Scientist: The target is a knottin scorpion toxin-like domain-containing protein from Triticinae.

Target sequence: MEGKTILLCLMVLVLLGHSTHARNCHTERAYSSPFVCLGKPCHTKCVKKWGKLFNHSSCKVRGFFKVSCECVVCDL

Starting binder sequence: HNYKNESDKEVEKLLTAIAGAMFGMIIAADIAAERLGGKLSKEEVKREKKKVVELYLPELIEIARQIDEPQQAEIIRYMADKMIN

The two are predicted to dock like this:
């Protein structure tokens, strides 16, 4: 078993390990309103829609008179 | 008044109504200043907007505090500050 072959296998395993540590996440808007976004109702709606993919939710100001309930959704 | 026992929908309606009234009056101050053709200075308009915020914002903050939604009060404060400049 050549040392270069073992090193390449370890490098591949390390690279695969790094990719398994990185979750891919993106943001999905659940709803928006002019002034009001409550954290508990936002959380409830995100969990209901996304289930196991749900990571966390937040209320974000996205413009003049626009507050959005946003769901952060991640792959498993 | 105790808001802890109110449904989320009733609280959202109440917050929307109070915030809507506050922002409506701020917008009305800008419209009135434009209609007066500059007879009010920008500083006088800013002062009147601050009075409107002082009238409504404490109730909005208290409602948000009672329902454990402090982020909601901060959102409304941020928007009011942007409209006043």
């Amino acid at each position: 078993m050549e040392g270069k072959t073992i090193l390449l296998c370890l490098m591949v395993l390390v690279l695969l390990g790094h990719s398994t540590h990185a979750r891919n996440c993106h943001t999905e808007r659940a709803y928006s309103s002019p002034f009001v976004c409550l954290g508990k109702p936002c959380h409830t709606k995100c969990v209901k829609k996304w289930g196991k993919l749900f990571n966390h939710s937040s209320c974000k100001v996205r413009g003049f008179f626009k507050v959005s309930c946003e769901c952060v959704v991640c792959d498993l | 008044h105790n808001y802890k026992n109110e449904s989320d929908k009733e609280v959202e309606k109440l917050l929307t109504a109070i915030a809507g009234a506050m922002f409506g009056m701020i917008i009305a101050a800008d419209i009135a200043a434009e209609r007066l053709g500059g007879k009010l200075s920008k500083e006088e308009v800013k002062r009147e907007k601050k009075k409107v915020v002082e009238l409504y914002l404490p109730e909005l903050i208290e409602i948000a505090r009672q329902i454990d939604e402090p982020q909601q009060a901060e959102i409304i404060r941020y928007m009011a500050d942007k409209m006043i400049n």

Colleague: Every structure here, like every gain, loss or unchanged result, is estimated by computation rather than measured.

Scientist: What does E69V do to the binder?

Colleague: It is expected to hurt badly. The binder's loop residue Glu69 rests against target Leu38 and hydrogen-bonds to the backbone of Gly39 and Lys40. A valine side chain cannot make those bonds, which may be why the mutant has no reliable bound structure.

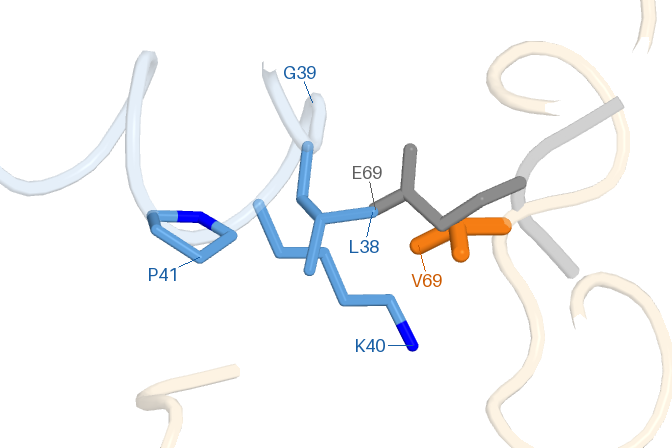
E69V is shown with target Leu38, Gly39, Lys40 and Pro41, with the old side chain in gray, the new one in orange and target residues in blue. Here and below, any dashes link polar atoms that lie close in one sampled model; some don't hold up in repeat predictions, and the text doesn't count them.

Scientist: How about I27L, in the first helix?

Colleague: It ranks about the same, so the parent sequence stays. Binder Ile27 lies against target Phe65, while leucine only grazes it, suggesting that this contact contributes little.

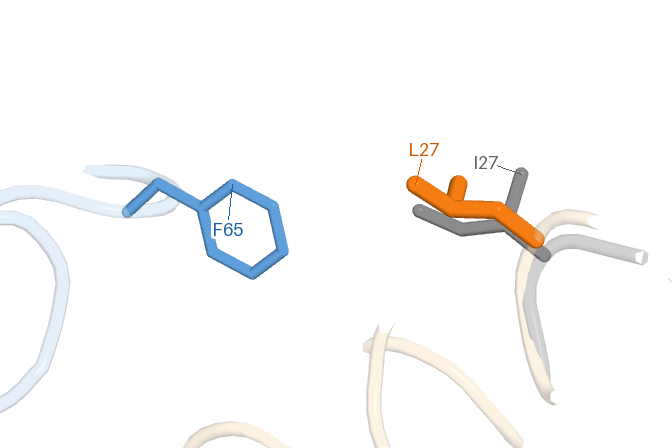
I27L is shown beside target Phe65.

Scientist: And Q71M, in the third helix?

Colleague: That mutant is expected to be a weaker binder. Binder Gln71 hydrogen-bonds to the backbone of target Cys59. Methionine has a similar reach but lacks the amide, and the model cannot place the mutant with confidence.

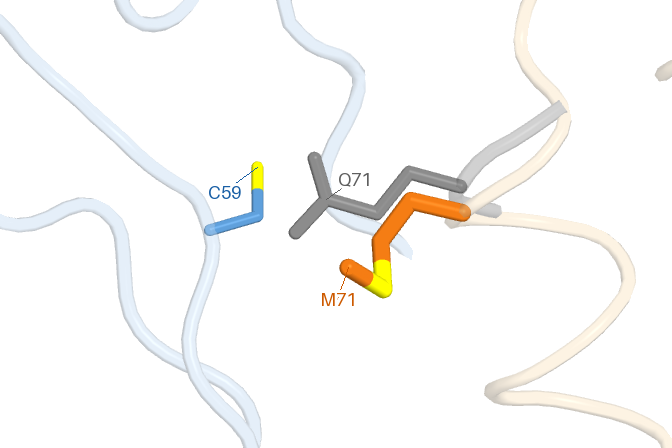
Q71M is shown beside target Cys59.

Scientist: What about Q71I at the same position?

Colleague: It also ranks lower, again with an uncertain pose. Isoleucine is branched and methionine flexible, but neither supplies the bond to target Cys59, so losing the polar group is a plausible common cause.

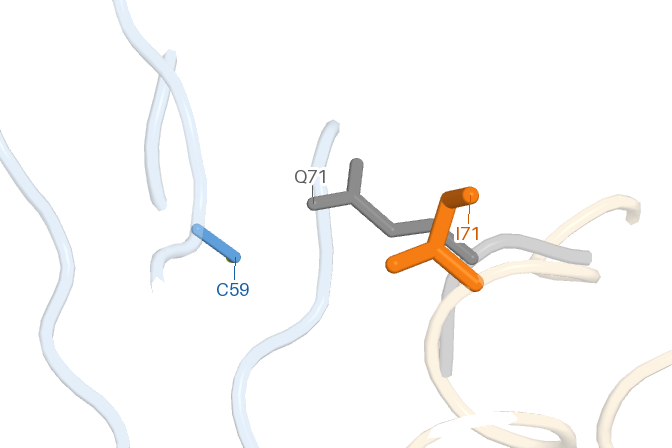
Q71I is drawn with target Cys59.

Scientist: Back in the loop, how does E69Y fare?

Colleague: It is computed to be unfavorable, and no dependable pose emerges. Tyrosine can form hydrogen bonds, but one hydroxyl on a large ring probably cannot replace a carboxylate at the backbone of target Gly39 and Lys40.

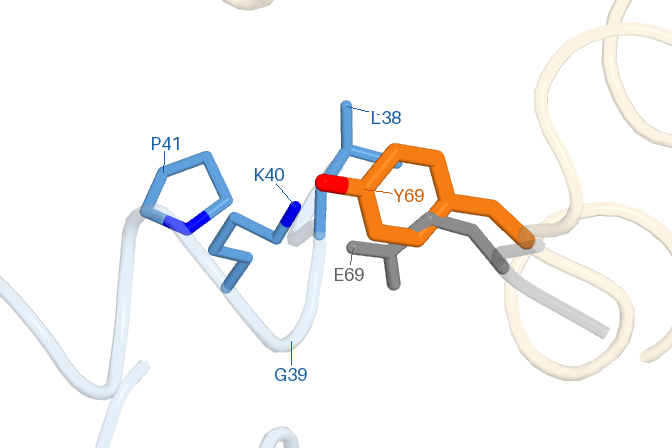
E69Y appears with target Leu38, Gly39, Lys40 and Pro41.

Scientist: What happens with E12F and Q72I together?

Colleague: The mutant is far less likely to bind, by the model, and its placement is unresolved. In the parent sequence, Glu12 in the first helix and Gln72 in the third both touch target Val36 and Leu38. Gln72 also hydrogen-bonds to the backbone of target Phe35 and Cys37. Isoleucine forfeits those bonds and phenylalanine might crowd the site, but the two effects cannot be separated here.

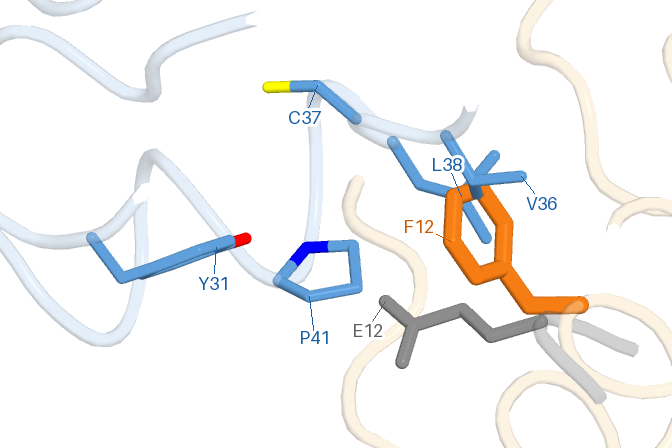
E12F, with the mutant laid onto the parent's pose, is shown near target Tyr31, Val36, Cys37, Leu38 and Pro41.

Scientist: And E69W?

Colleague: It ranks far lower, with no trustworthy pose. Valine, tyrosine and tryptophan differ widely in size, yet all fall short of glutamate. That points to the missing carboxylate, and its bonds to target Gly39 and Lys40, more than to bulk alone.

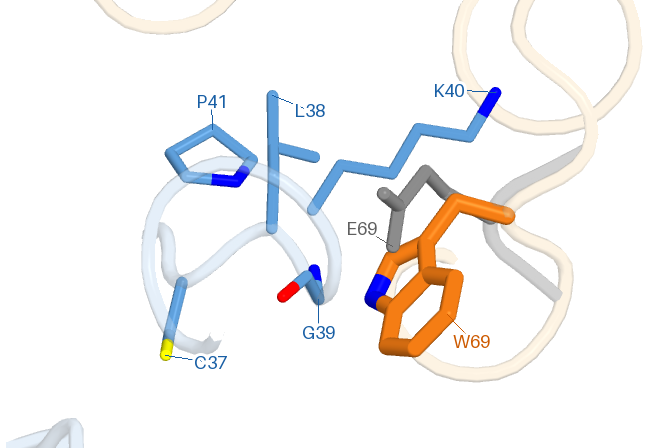
E69W is shown with target Cys37, Leu38, Gly39, Lys40 and Pro41.

Scientist: What about E12I with A29I, both in the first helix?

Colleague: The pair is expected to help, and both edits enter the parent sequence. Binder Glu12 touches target Val36 and Leu38, whereas Ile12 here leans on Leu38, a nonpolar neighbor that plausibly suits it. Binder position 29 makes no consistent target contact either way. Elsewhere, binder Asp68 gains a salt bridge with target Lys40 and binder Lys82 meets target Phe64, while binder Ile27 loses target Phe65. Neither edit can take the credit alone.

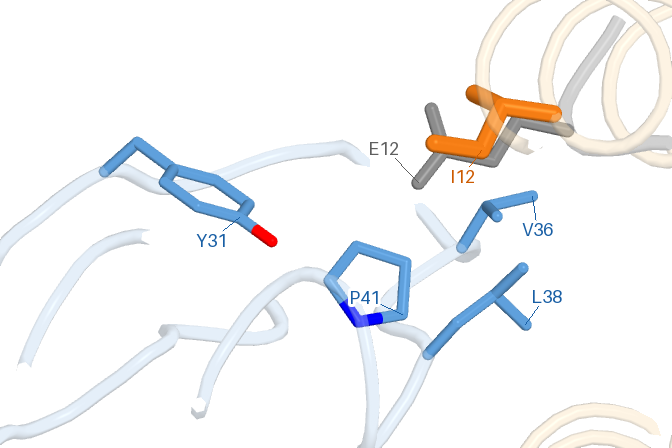
E12I is drawn with target Tyr31, Val36, Leu38 and Pro41.

Scientist: How does I67G, in the second helix, compare?

Colleague: It is computed to be strongly unfavorable, leaving the pose uncertain. Binder Ile67 sits near target Leu38 and makes a backbone hydrogen bond to target Lys40. Glycine keeps the backbone atoms, so the cost may come from losing the nonpolar side chain or loosening the helix.

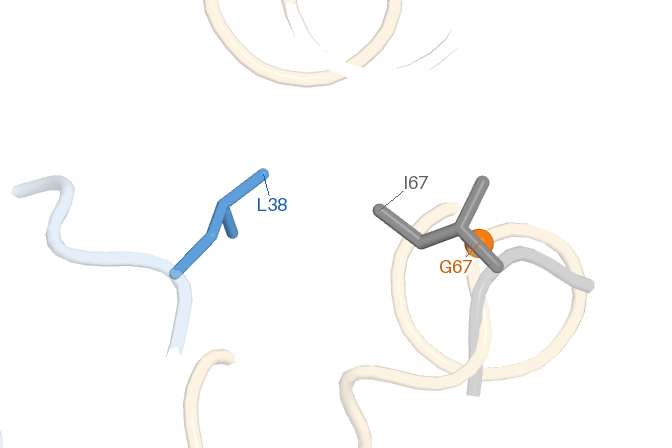
I67G is shown beside target Leu38.

Scientist: And V11A combined with Q72L?

Colleague: This mutant is expected to be a much weaker binder, and it cannot be placed reliably. Binder Val11, in the first helix, has no lasting target contact. Leucine at 72 cannot reproduce glutamine's bonds to the backbone of target Phe35 and Cys37, making it the likelier cause, though V11A may contribute.

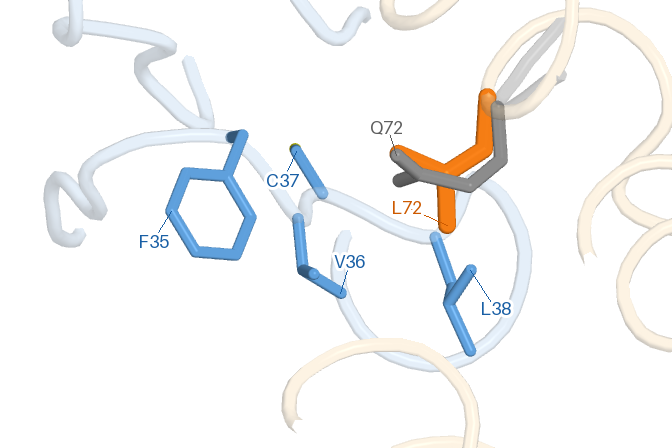
Q72L, with the mutant laid onto the parent's pose, appears with target Phe35, Val36, Cys37 and Leu38.

Scientist: What does I76F do in the third helix?

Colleague: It ranks higher and joins the parent sequence. Binder Ile76 hardly reaches target Phe35, whereas Phe76 settles against both Phe35 and Val36. The larger ring seems to fill space over this nonpolar patch. Binder Ile27 also regains target Phe65, although binder Met79 and Lys82 lose their contacts with target Phe65 and Phe64, respectively.

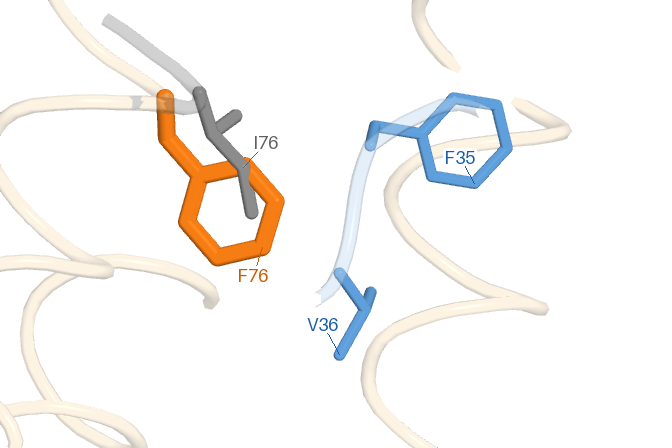
I76F is shown with target Phe35 and Val36.

Scientist: How about L15V, in the first helix?

Colleague: That edit is expected to hurt a great deal. Binder Leu15 presses on target Val36, which the shorter valine only brushes. Valine is also less suited to helices, so both reach and helix stability may matter.

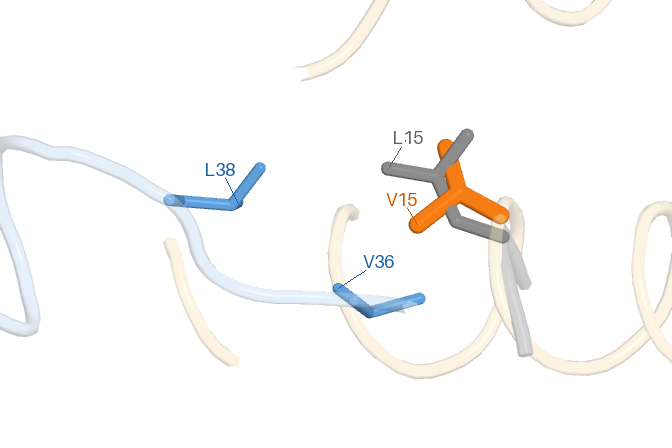
L15V is drawn with target Val36 and Leu38.

Scientist: What about Q72M by itself?

Colleague: By the model, it makes binding far less likely. Binder Met72 still touches target Val36, Cys37 and Leu38, but the hydrogen bonds to the backbone of Phe35 and Cys37 are gone. Binder Phe76 also loses target Val36, and a regained bond from binder Gln71 to target Cys59 does not compensate. This single edit suggests that packing cannot replace the amide, consistent with the paired mutants carrying isoleucine or leucine here.

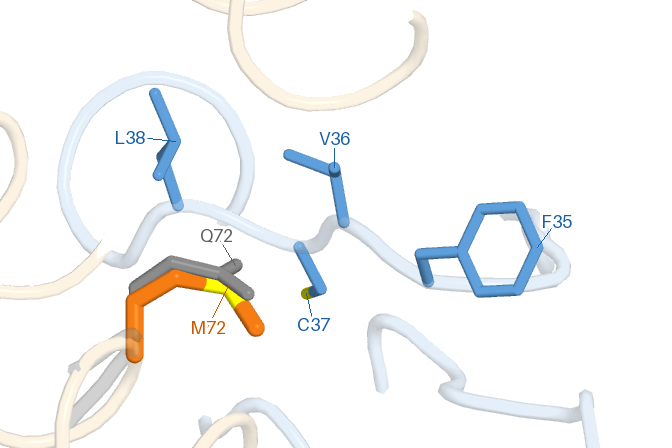
Q72M is shown with target Phe35, Val36, Cys37 and Leu38.

Scientist: How do I67E and E69N fare together?

Colleague: They rank far lower, with no credible pose. Glutamate puts a charge where binder Ile67 meets target Leu38. Asparagine is neutral and shorter than binder Glu69, so it may miss the backbone of target Gly39 and Lys40. Either edit, or both, could be responsible.

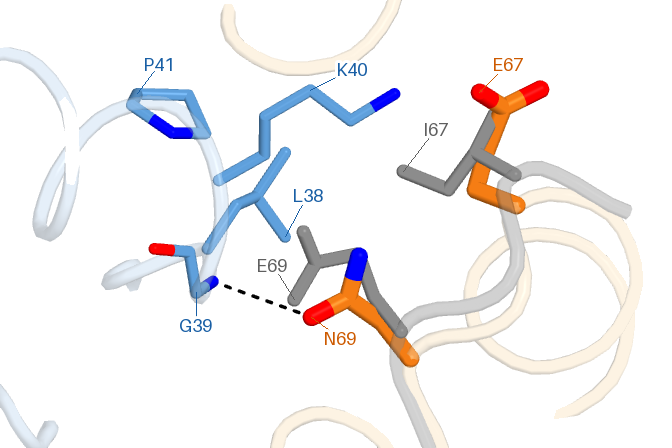
E69N and I67E appear with target Leu38, Gly39, Lys40 and Pro41.

Scientist: And I67N with F76I?

Colleague: That combination is computed to be highly unfavorable. Binder Asn67 keeps neither isoleucine's contact with target Leu38 nor its backbone bond to Lys40. Restoring Ile76 trades the ring's packing on target Phe35 and Val36 for a faint touch on Phe35. Binder Leu15 loses target Val36 too. Binder Val11 and Met79 pick up target Leu38 and Phe65, respectively, but that apparently cannot offset the combined losses.

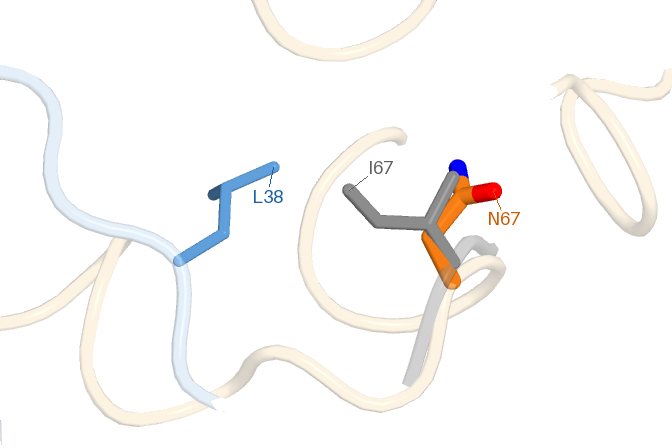
I67N is shown beside target Leu38.

Scientist: What does M25K do in the first helix?

Colleague: The mutant is expected to be a stronger binder and becomes the parent sequence. Neither methionine nor lysine here stays in contact with the target. Binder Met79 recovers target Phe65, but the contacts offer no direct explanation for the gain.

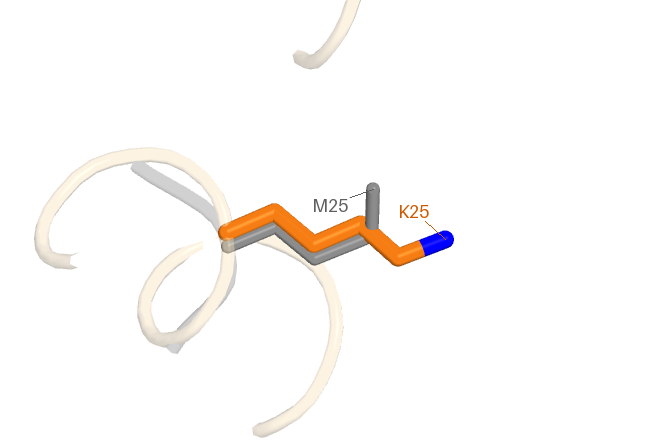
M25K is shown with no target residue close enough to be drawn.

Scientist: How about M79A, in the third helix?

Colleague: It is expected to hurt substantially. Binder Met79 spans target Phe35 and Phe65, while alanine holds neither, so a long nonpolar side chain appears important against those rings. Binder Ile75 also loses target Val61, though binder Thr16 gains target Phe35.

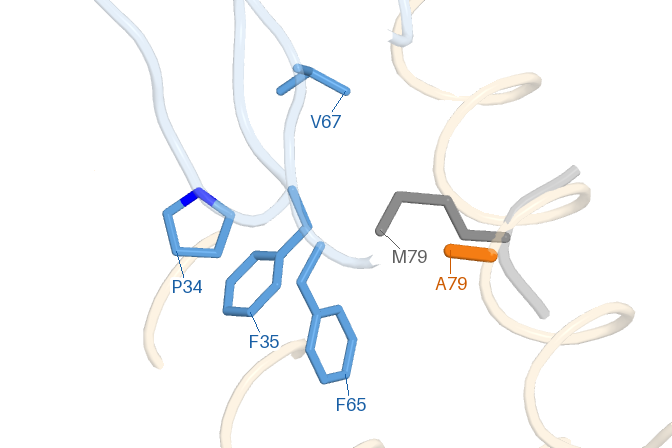
M79A is drawn with target Pro34, Phe35, Phe65 and Val67.

Scientist: And D8V, in the first helix?

Colleague: It is computed to be roughly neutral and is not carried forward. Both side chains rest on target Pro41, suggesting that this contact needs no charge. Binder Met79 loses target Phe35 without an evident net cost.

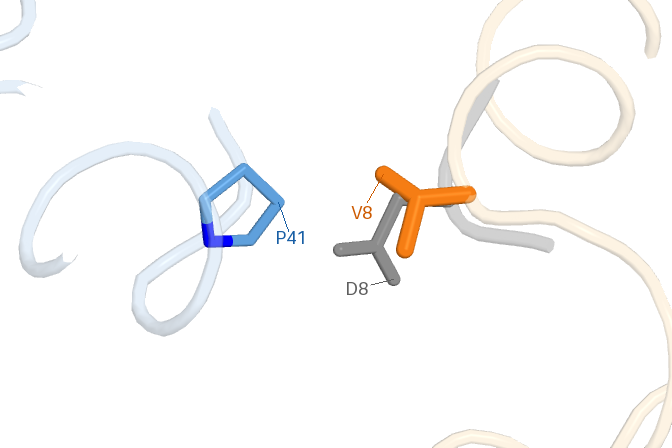
D8V is shown beside target Pro41.

Scientist: Which design ranks highest overall?

Colleague: The one carrying E12I, M25K, A29I and I76F. It ranks far higher than the starting sequence, and its interface is predicted with confidence.

Its sequence is: HNYKNESDKEVIKLLTAIAGAMFGKIIAIDIAAERLGGKLSKEEVKREKKKVVELYLPELIEIARQIDEPQQAEIFRYMADKMIN

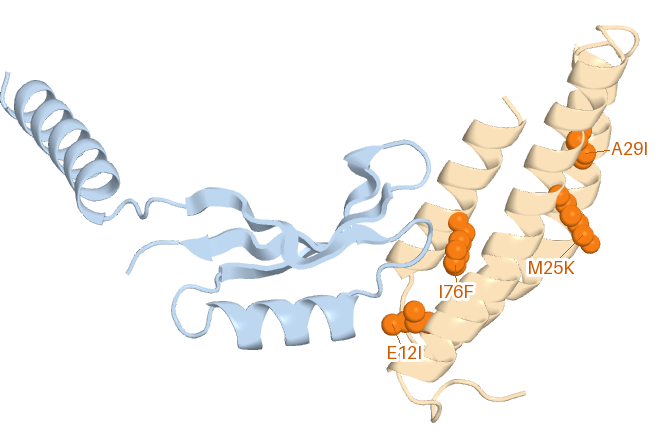
The whole final complex shows the target in pale blue and the binder in pale orange, with side chains that differ from the start as orange spheres.

Scientist: So what does this target want from a binder?

Colleague: The predictions favor polar side chains that bond to the target's loop backbone, surrounded by nonpolar packing. Binder Gln72 supplies an amide for target Phe35 and Cys37, and binder Glu69 a carboxylate for target Gly39 and Lys40. Beside them, binder Ile67 covers target Leu38, and binder Asp68 pairs with target Lys40.

Over target Phe35, Val36 and Phe65, the model prefers nonpolar side chains with enough reach, notably binder Leu15, Phe76 and Met79. Binder Ile12, Ala19, Phe23 and Met83 add to the packing on the target's loops, while binder Ile75 and Tyr78 meet the strand residue Val61 of the target. Lys25 and the Ile12 and Ile29 pair are also favored in the binder, for less certain reasons, and its positions 8 and 27 tolerate the edits tried.

The predictions argue against shortening binder residues 15, 76 or 79, against glycine and probably polar residues at 67, and against hydrophobic replacements for Glu69 or Gln72. The same caution applies to binder Gln71, although its bond to target Cys59 is absent from the final predicted interface.